# Recognition of a strand and helix on a RelE/ParE toxin

A lone tryptophan, set on a strand near the amino terminus, marked this site on a type II toxin-antitoxin system RelE/ParE family toxin. Beside it ran a helix bearing both hydrophobic and polar side chains.

Target sequence: MPITWTAEAIGDLQSIRLYIADFNPAAAEGMARRLLDAAEGLVLFPARGERVAGNRRRLSTVPPYSIYYMLEQEQVVILRVLHDRRDISAL

Starting minibinder, 75 residues: MLFSSSFLKTVFKLLEGVEDERERLKILFLVLALMERGPFGESIIEEYKERFPFSTDEELESSYRKAKEIIEELR

In silico complex, binder last:
Amino acid sequence: MPITWTAEAIGDLQSIRLYIADFNPAAAEGMARRLLDAAEGLVLFPARGERVAGNRRRLSTVPPYSIYYMLEQEQVVILRVLHDRRDISAL
Amino acid sequence: MLFSSSFLKTVFKLLEGVEDERERLKILFLVLALMERGPFGESIIEEYKERFPFSTDEELESSYRKAKEIIEELR
Repeated sequence: MPITWTAEAIGDLQSIRLYIADFNPAAAEGMARRLLDAAEGLVLFPARGERVAGNRRRLSTVPPYSIYYMLEQEQVVILRVLHDRRDISAL
Repeated sequence: MLFSSSFLKTVFKLLEGVEDERERLKILFLVLALMERGPFGESIIEEYKERFPFSTDEELESSYRKAKEIIEELR
């Protein structure tokens, strides 16, 4: 299934890069790469993430961040990429 | 609006020309807003100022020009 992103999810990735880059620019690039790779894994295994509220799923393979997504017809929609301690109701 | 992984990778590649990660965030916001909402105007400016309250009008104009350059390179 193709992977698509909301504007919010893309902004989340850049905010994560910014946060980490203040103390370790190489770690920021590494984390962004790991999150992109984890999302790409949903192409073959779109139901891999655990179900959460509503029709949303959470992929937690890259701690301390979770990828929140939904399955929509024939695509994966990446909704948010959030730190595991963030309020889920913000979704 | 939804964006493909290919679009995302291309935009991040183009942002590599901007060294400052904080500036990349402002430019990225404008790229996405312009693509979702159309022409630059009061609605985008109000949302930008809510998101980046310490940015000056001169900095907004500079980020807007860079965002337009990136959008043209995507076409």

Every structure here was predicted, and every verdict on binding was computed from those models rather than measured.

The binder met the target with an opening loop and two helices. Each design was made from the running best, initially the starting sequence, and all changes were to binder residues.

## The strand edge and the neighbouring helix

The first design carried S5A. In the binder's first helix, S5 made a backbone hydrogen bond with target I3 and another hydrogen bond to the tryptophan, W5. Predicted affinity was far lower than for the running best. Alanine kept the bond to I3 but lost that to W5, suggesting that the serine hydroxyl mattered.

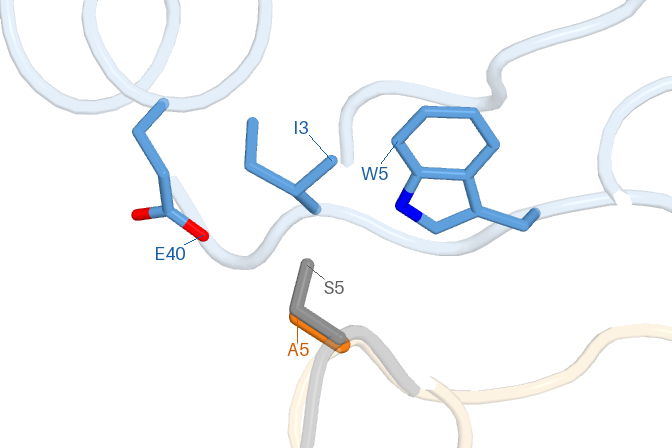
S5A beside target I3, W5 and E40, with the old side chain gray, the new one orange and target residues blue. Throughout, dashed lines are the polar contacts of just the one model drawn; the text goes by what most predictions agree on, which may be fewer bonds.

S5K/L28A changed the same serine along with L28, which lay against target I10 and Q14 from the second helix. The variant was predicted to associate far less readily than the running best. It could not be placed reliably; losing the hydroxyl, the leucine's bulk or both may have been responsible.

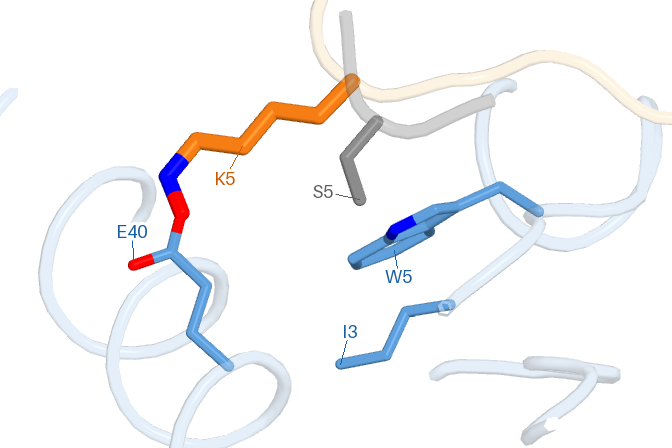
S5K near target I3, W5 and E40.

R22H/L32V altered the second helix, where R22 touched target L18 and formed a salt bridge with D22, and L32 covered target A7 and I10. The design was dropped, with far worse modelled binding. Both new residues kept the nonpolar contacts and binder L25 reached target L18, but the salt bridge vanished, as did the hydrogen bonds from binder E21 to target Q14. These polar losses were a plausible cause.

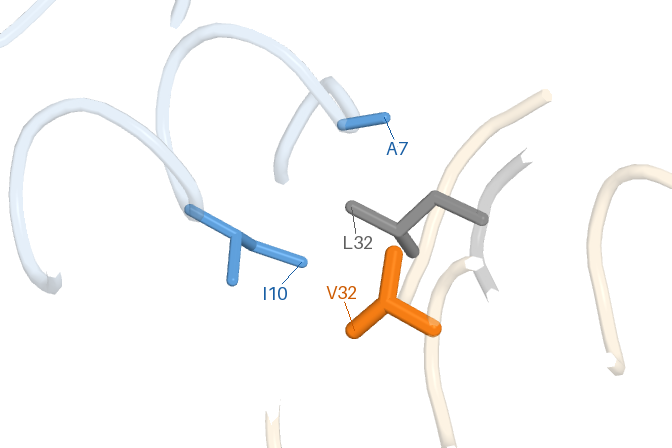
L32V beside target A7 and I10.

R22Q/L28P replaced that bridging arginine and the leucine lying on target I10 and Q14. The pair greatly weakened predicted binding. Binder Q22 found no stable partner, P28 met only target Q14, and the binder shifted. Its F12 gained target R17 and L36, its E21 traded hydrogen bonds to Q14 for contact with target P25, and its L2 left target V77. Proline may have distorted the helix, though its effect was not isolated.

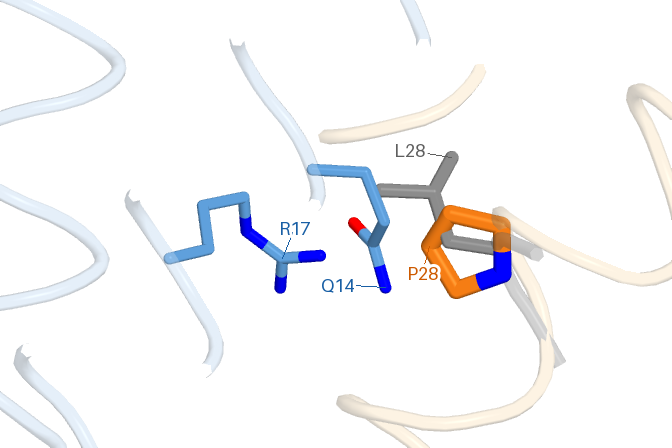
L28P near target Q14 and R17, with the old binder laid onto the new pose.

R22H then appeared alone, at the contact with target L18 and D22. With this change, binding was expected to go down. Histidine still touched L18 but, being shorter and mostly neutral, made no salt bridge. The loss was milder than with R22H/L32V, implying that L32V had added a cost there.

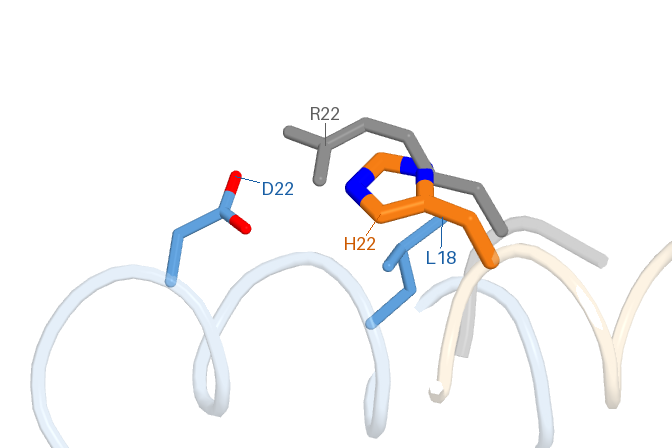
R22H beside target L18 and D22.

## The hydrophobic patch and its rim

L8E/R22F changed the same arginine together with L8, a first-helix residue nestled among target W5, I10 and L36. Affinity was estimated to be far below that of the running best. No dependable arrangement emerged. A charge in a nonpolar patch and the removal of a salt bridge were both possible liabilities.

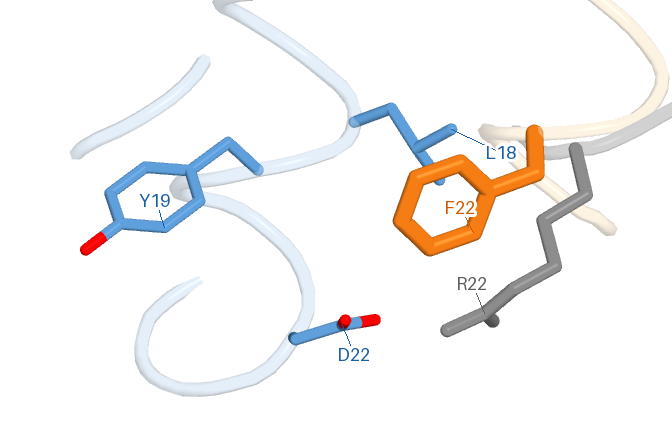
R22F near target L18, Y19 and D22, with the variant laid onto the earlier pose.

F3L/F12K replaced two aromatic residues. In the loop, F3 touched target A7 and I10 and shared a backbone hydrogen bond with W5; in the first helix, F12 covered target I10 and L13. Computed affinity fell far beneath that of the running best. The binder's position became uncertain, perhaps because both changes reduced the hydrophobic cover around I10.

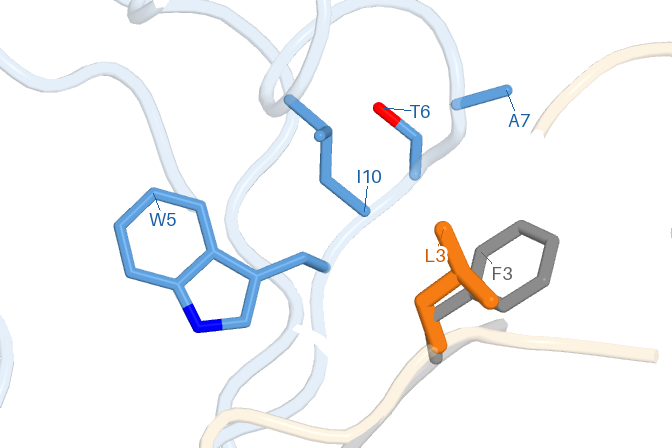
F3L near target W5, T6, A7 and I10, with the variant overlaid on the earlier pose.

R24G removed a second-helix arginine that sat near another positive charge, target R17. The variant was predicted to associate much less readily. Glycine only grazed target Q14, and binder E21 lost its hydrogen bonds to that residue. In this setting, glycine's flexibility may have outweighed any relief from repulsion.

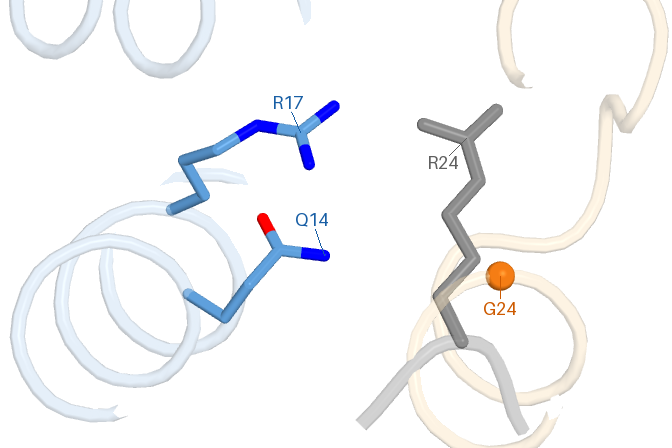
R24G beside target Q14 and R17.

L8E alone put glutamate in place of the leucine touching target W5, I10 and L36. It was discarded as a far worse binder in the prediction. No trustworthy complex resulted, consistent with the cost of stripping water from a carboxylate among nonpolar neighbours.

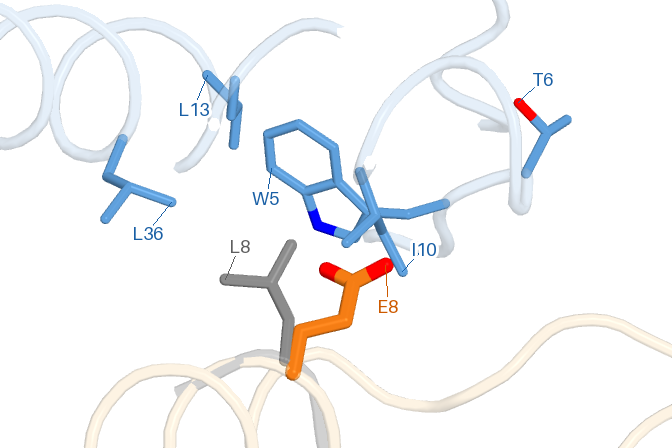
L8E among target W5, I10, L13 and L36, with the variant laid onto the earlier pose.

F12K/E21P changed the ring over target I10 and L13 along with E21 of the second helix. That glutamate hydrogen-bonded to target Q14, formed a salt bridge with R17 and touched L18. Together the changes sharply weakened modelled binding. The new contacts could not be established, but lysine lacked the ring and proline the negative charge, so either could have contributed.

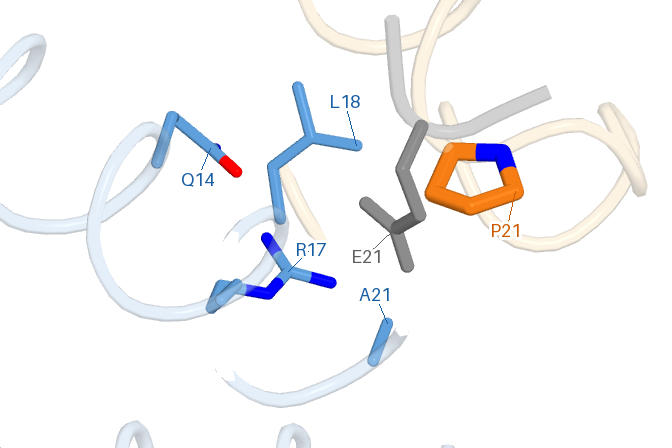
E21P near target Q14, R17, L18 and A21.

## The opening loop and the second helix

L2I exchanged isomers in the loop, where leucine rested on target T4, T6 and V77. With isoleucine there, binding was expected to fall steeply. The model gave no clear placement, leaving so large an effect from so modest a change unexplained.

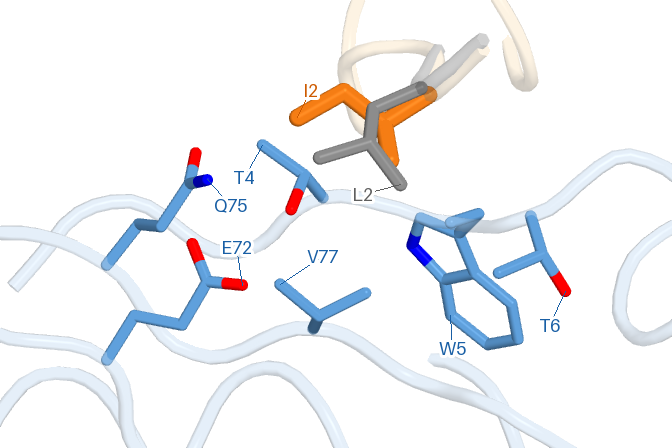
L2I beside target T4, T6, Q75 and V77.

L28H put a polar ring where leucine had met target I10 and Q14. Its estimated affinity was much lower than that of the running best. Histidine kept Q14 and hydrogen-bonded to target R17, but left I10. Contacts rearranged elsewhere: among the gains was a salt bridge from binder K9 to target D37, while binder L2 and F12 lost target V77 and L13, respectively. The new polar contacts apparently could not repay the hydrophobic losses.

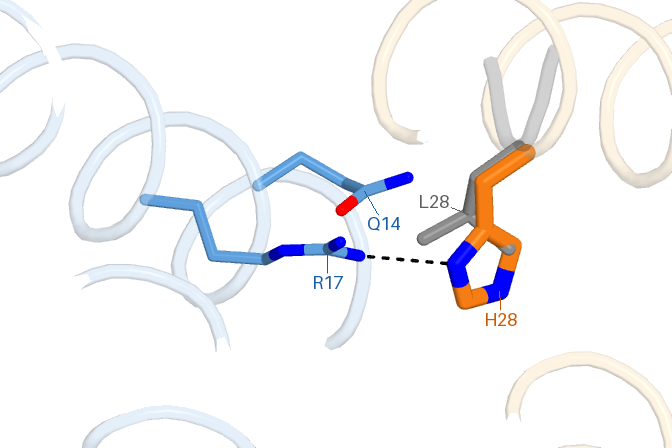
L28H near target Q14 and R17, with the old binder overlaid on the new pose.

L28F offered the same target residues, I10 and Q14, a larger hydrophobic partner. Against the running best, predicted affinity was far lower. The binder found no convincing position, suggesting that this spot depended on leucine's shape as well as its nonpolar character.

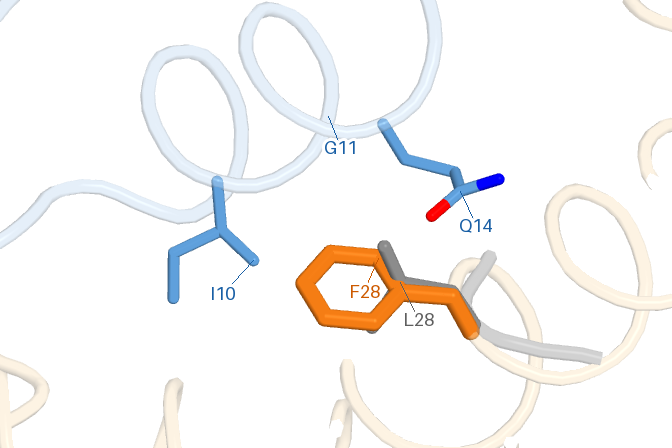
L28F near target I10, G11 and Q14, with the variant laid onto the earlier pose.

R22W substituted tryptophan for the arginine contacting target L18 and D22. This variant was modelled as associating far less readily. Its placement was unresolved, but like every other replacement tried here it gave up the charge that complemented D22.

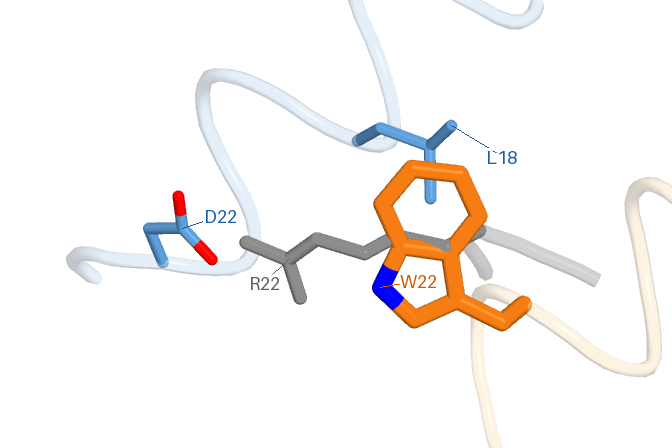
R22W beside target L18 and D22.

S4W/F7M changed two peripheral residues: S4 in the loop brushed target I3 and W5, and F7 in the first helix lightly touched target I10. The design was set aside, its computed binding far worse. No reliable complex emerged, and the faint original contacts did not explain the loss.

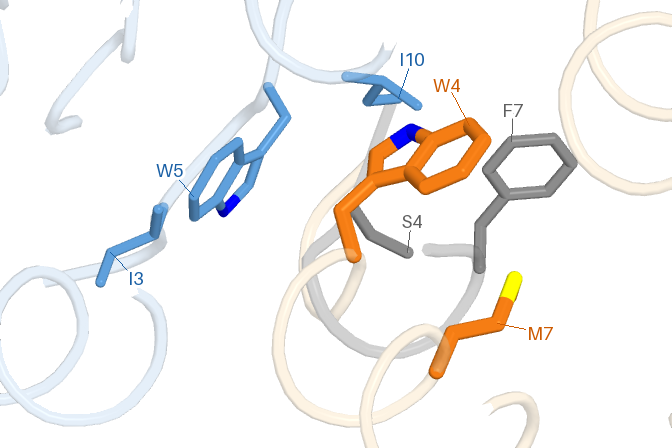
S4W/F7M near target I3, W5 and I10.

## The helix face around target I10 and Q14

L8V/R24G shortened the leucine among target W5, I10 and L36 and removed the arginine near target R17. The pair strengthened predicted binding, and both changes were carried forward in the new running best. Binder V8 touched W5 and I10, G24 skimmed target Q14, and binder F12 gained contact with target Q14 and R17.

Because R24G alone had fared badly, its effect evidently depended on position 8. The smaller valine may have let the binder settle differently, with less repulsion and with its E21 hydrogen bonds intact. L8V was never tried alone, so whether glycine helped remained unknown.

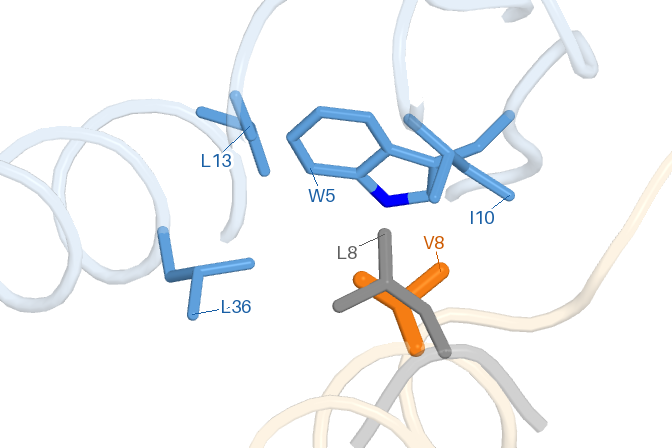
L8V among target W5, I10, L13 and L36.

F12Y added a hydroxyl to the ring that now spanned target I10, L13, Q14 and R17. Applied to the new running best, it was expected to make binding go down sharply. Tyrosine kept those contacts and added hydrogen bonds to the backbone of I10 and Q14, so the contacts alone did not explain the result. Burying the hydroxyl may have cost more than the bonds returned.

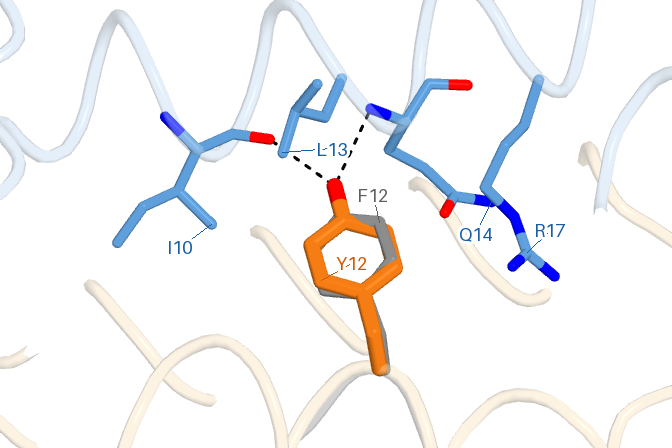
F12Y against target I10, L13, Q14 and R17.

V8N/F12Y combined that ring change with asparagine in place of the valine on target W5 and I10. Affinity was estimated to be far lower than that of the running best. The binder could not be positioned with confidence. Tyrosine had been costly by itself, and a polar residue at position 8 may have further unsettled the patch.

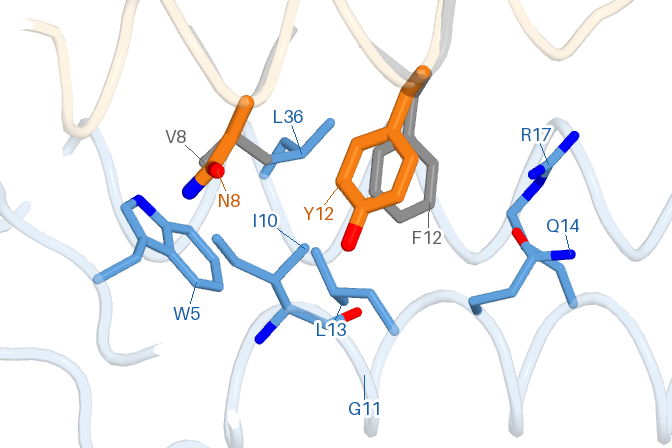
V8N/F12Y near target W5, I10, L13, Q14 and R17, with the variant laid onto the earlier pose.

L25S placed a small polar residue in the second helix, where leucine had leaned on target Q14. Predicted affinity was higher than for the running best, and the change was kept. Serine hydrogen-bonded to Q14, probably suiting its amide better than leucine had. Binder R22 lost contact with target L18 but retained the salt bridge to D22.

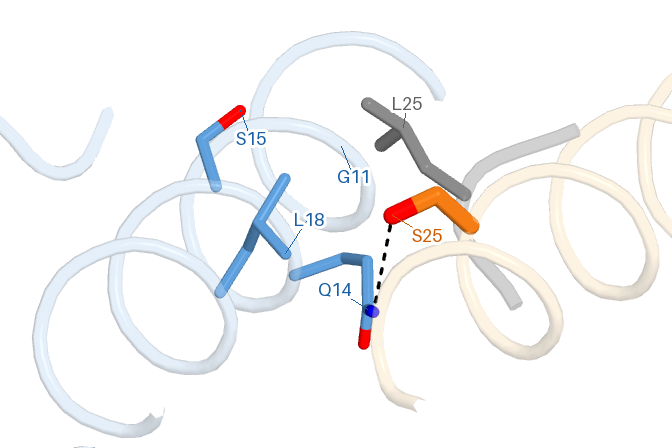
L25S near target G11, Q14, S15 and L18.

## The interface as a whole

The best design overall was L8V/R24G/L25S, with a confidently modelled interface and far better predicted binding than the start.

Final sequence: MLFSSSFVKTVFKLLEGVEDEREGSKILFLVLALMERGPFGESIIEEYKERFPFSTDEELESSYRKAKEIIEELR

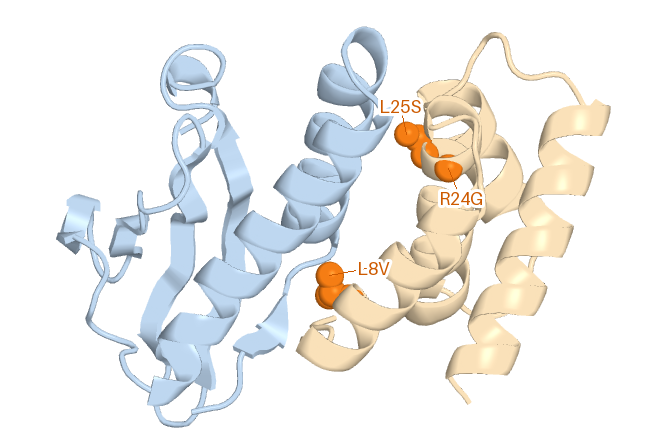
The whole final complex, with the target pale blue, the binder pale orange and side chains that differ from the start as orange spheres.

The predictions favored a closely fitted nonpolar cover over target I10 and its neighbours, supplied by binder F3, V8, F12, L28 and L32. Along the target strand they favored leucine at binder position 2, backbone hydrogen bonds from positions 3 and 5, and serine at position 5 to engage the tryptophan. Farther along the target helix, the preference turned polar: binder E21 and S25 bonded to target Q14, while binder E21 and R22 paired with target R17 and D22, respectively. The final model also linked binder K9 to target E40 and binder E16 to target R33, though neither salt bridge was tested.

The predictions disfavored charged or polar groups in the hydrophobic cover, rings at binder position 28 and loss of the arginine at position 22. Prolines in the second helix appeared only in paired changes, both of which fared badly. Glycine at position 24 was favored only alongside valine at position 8.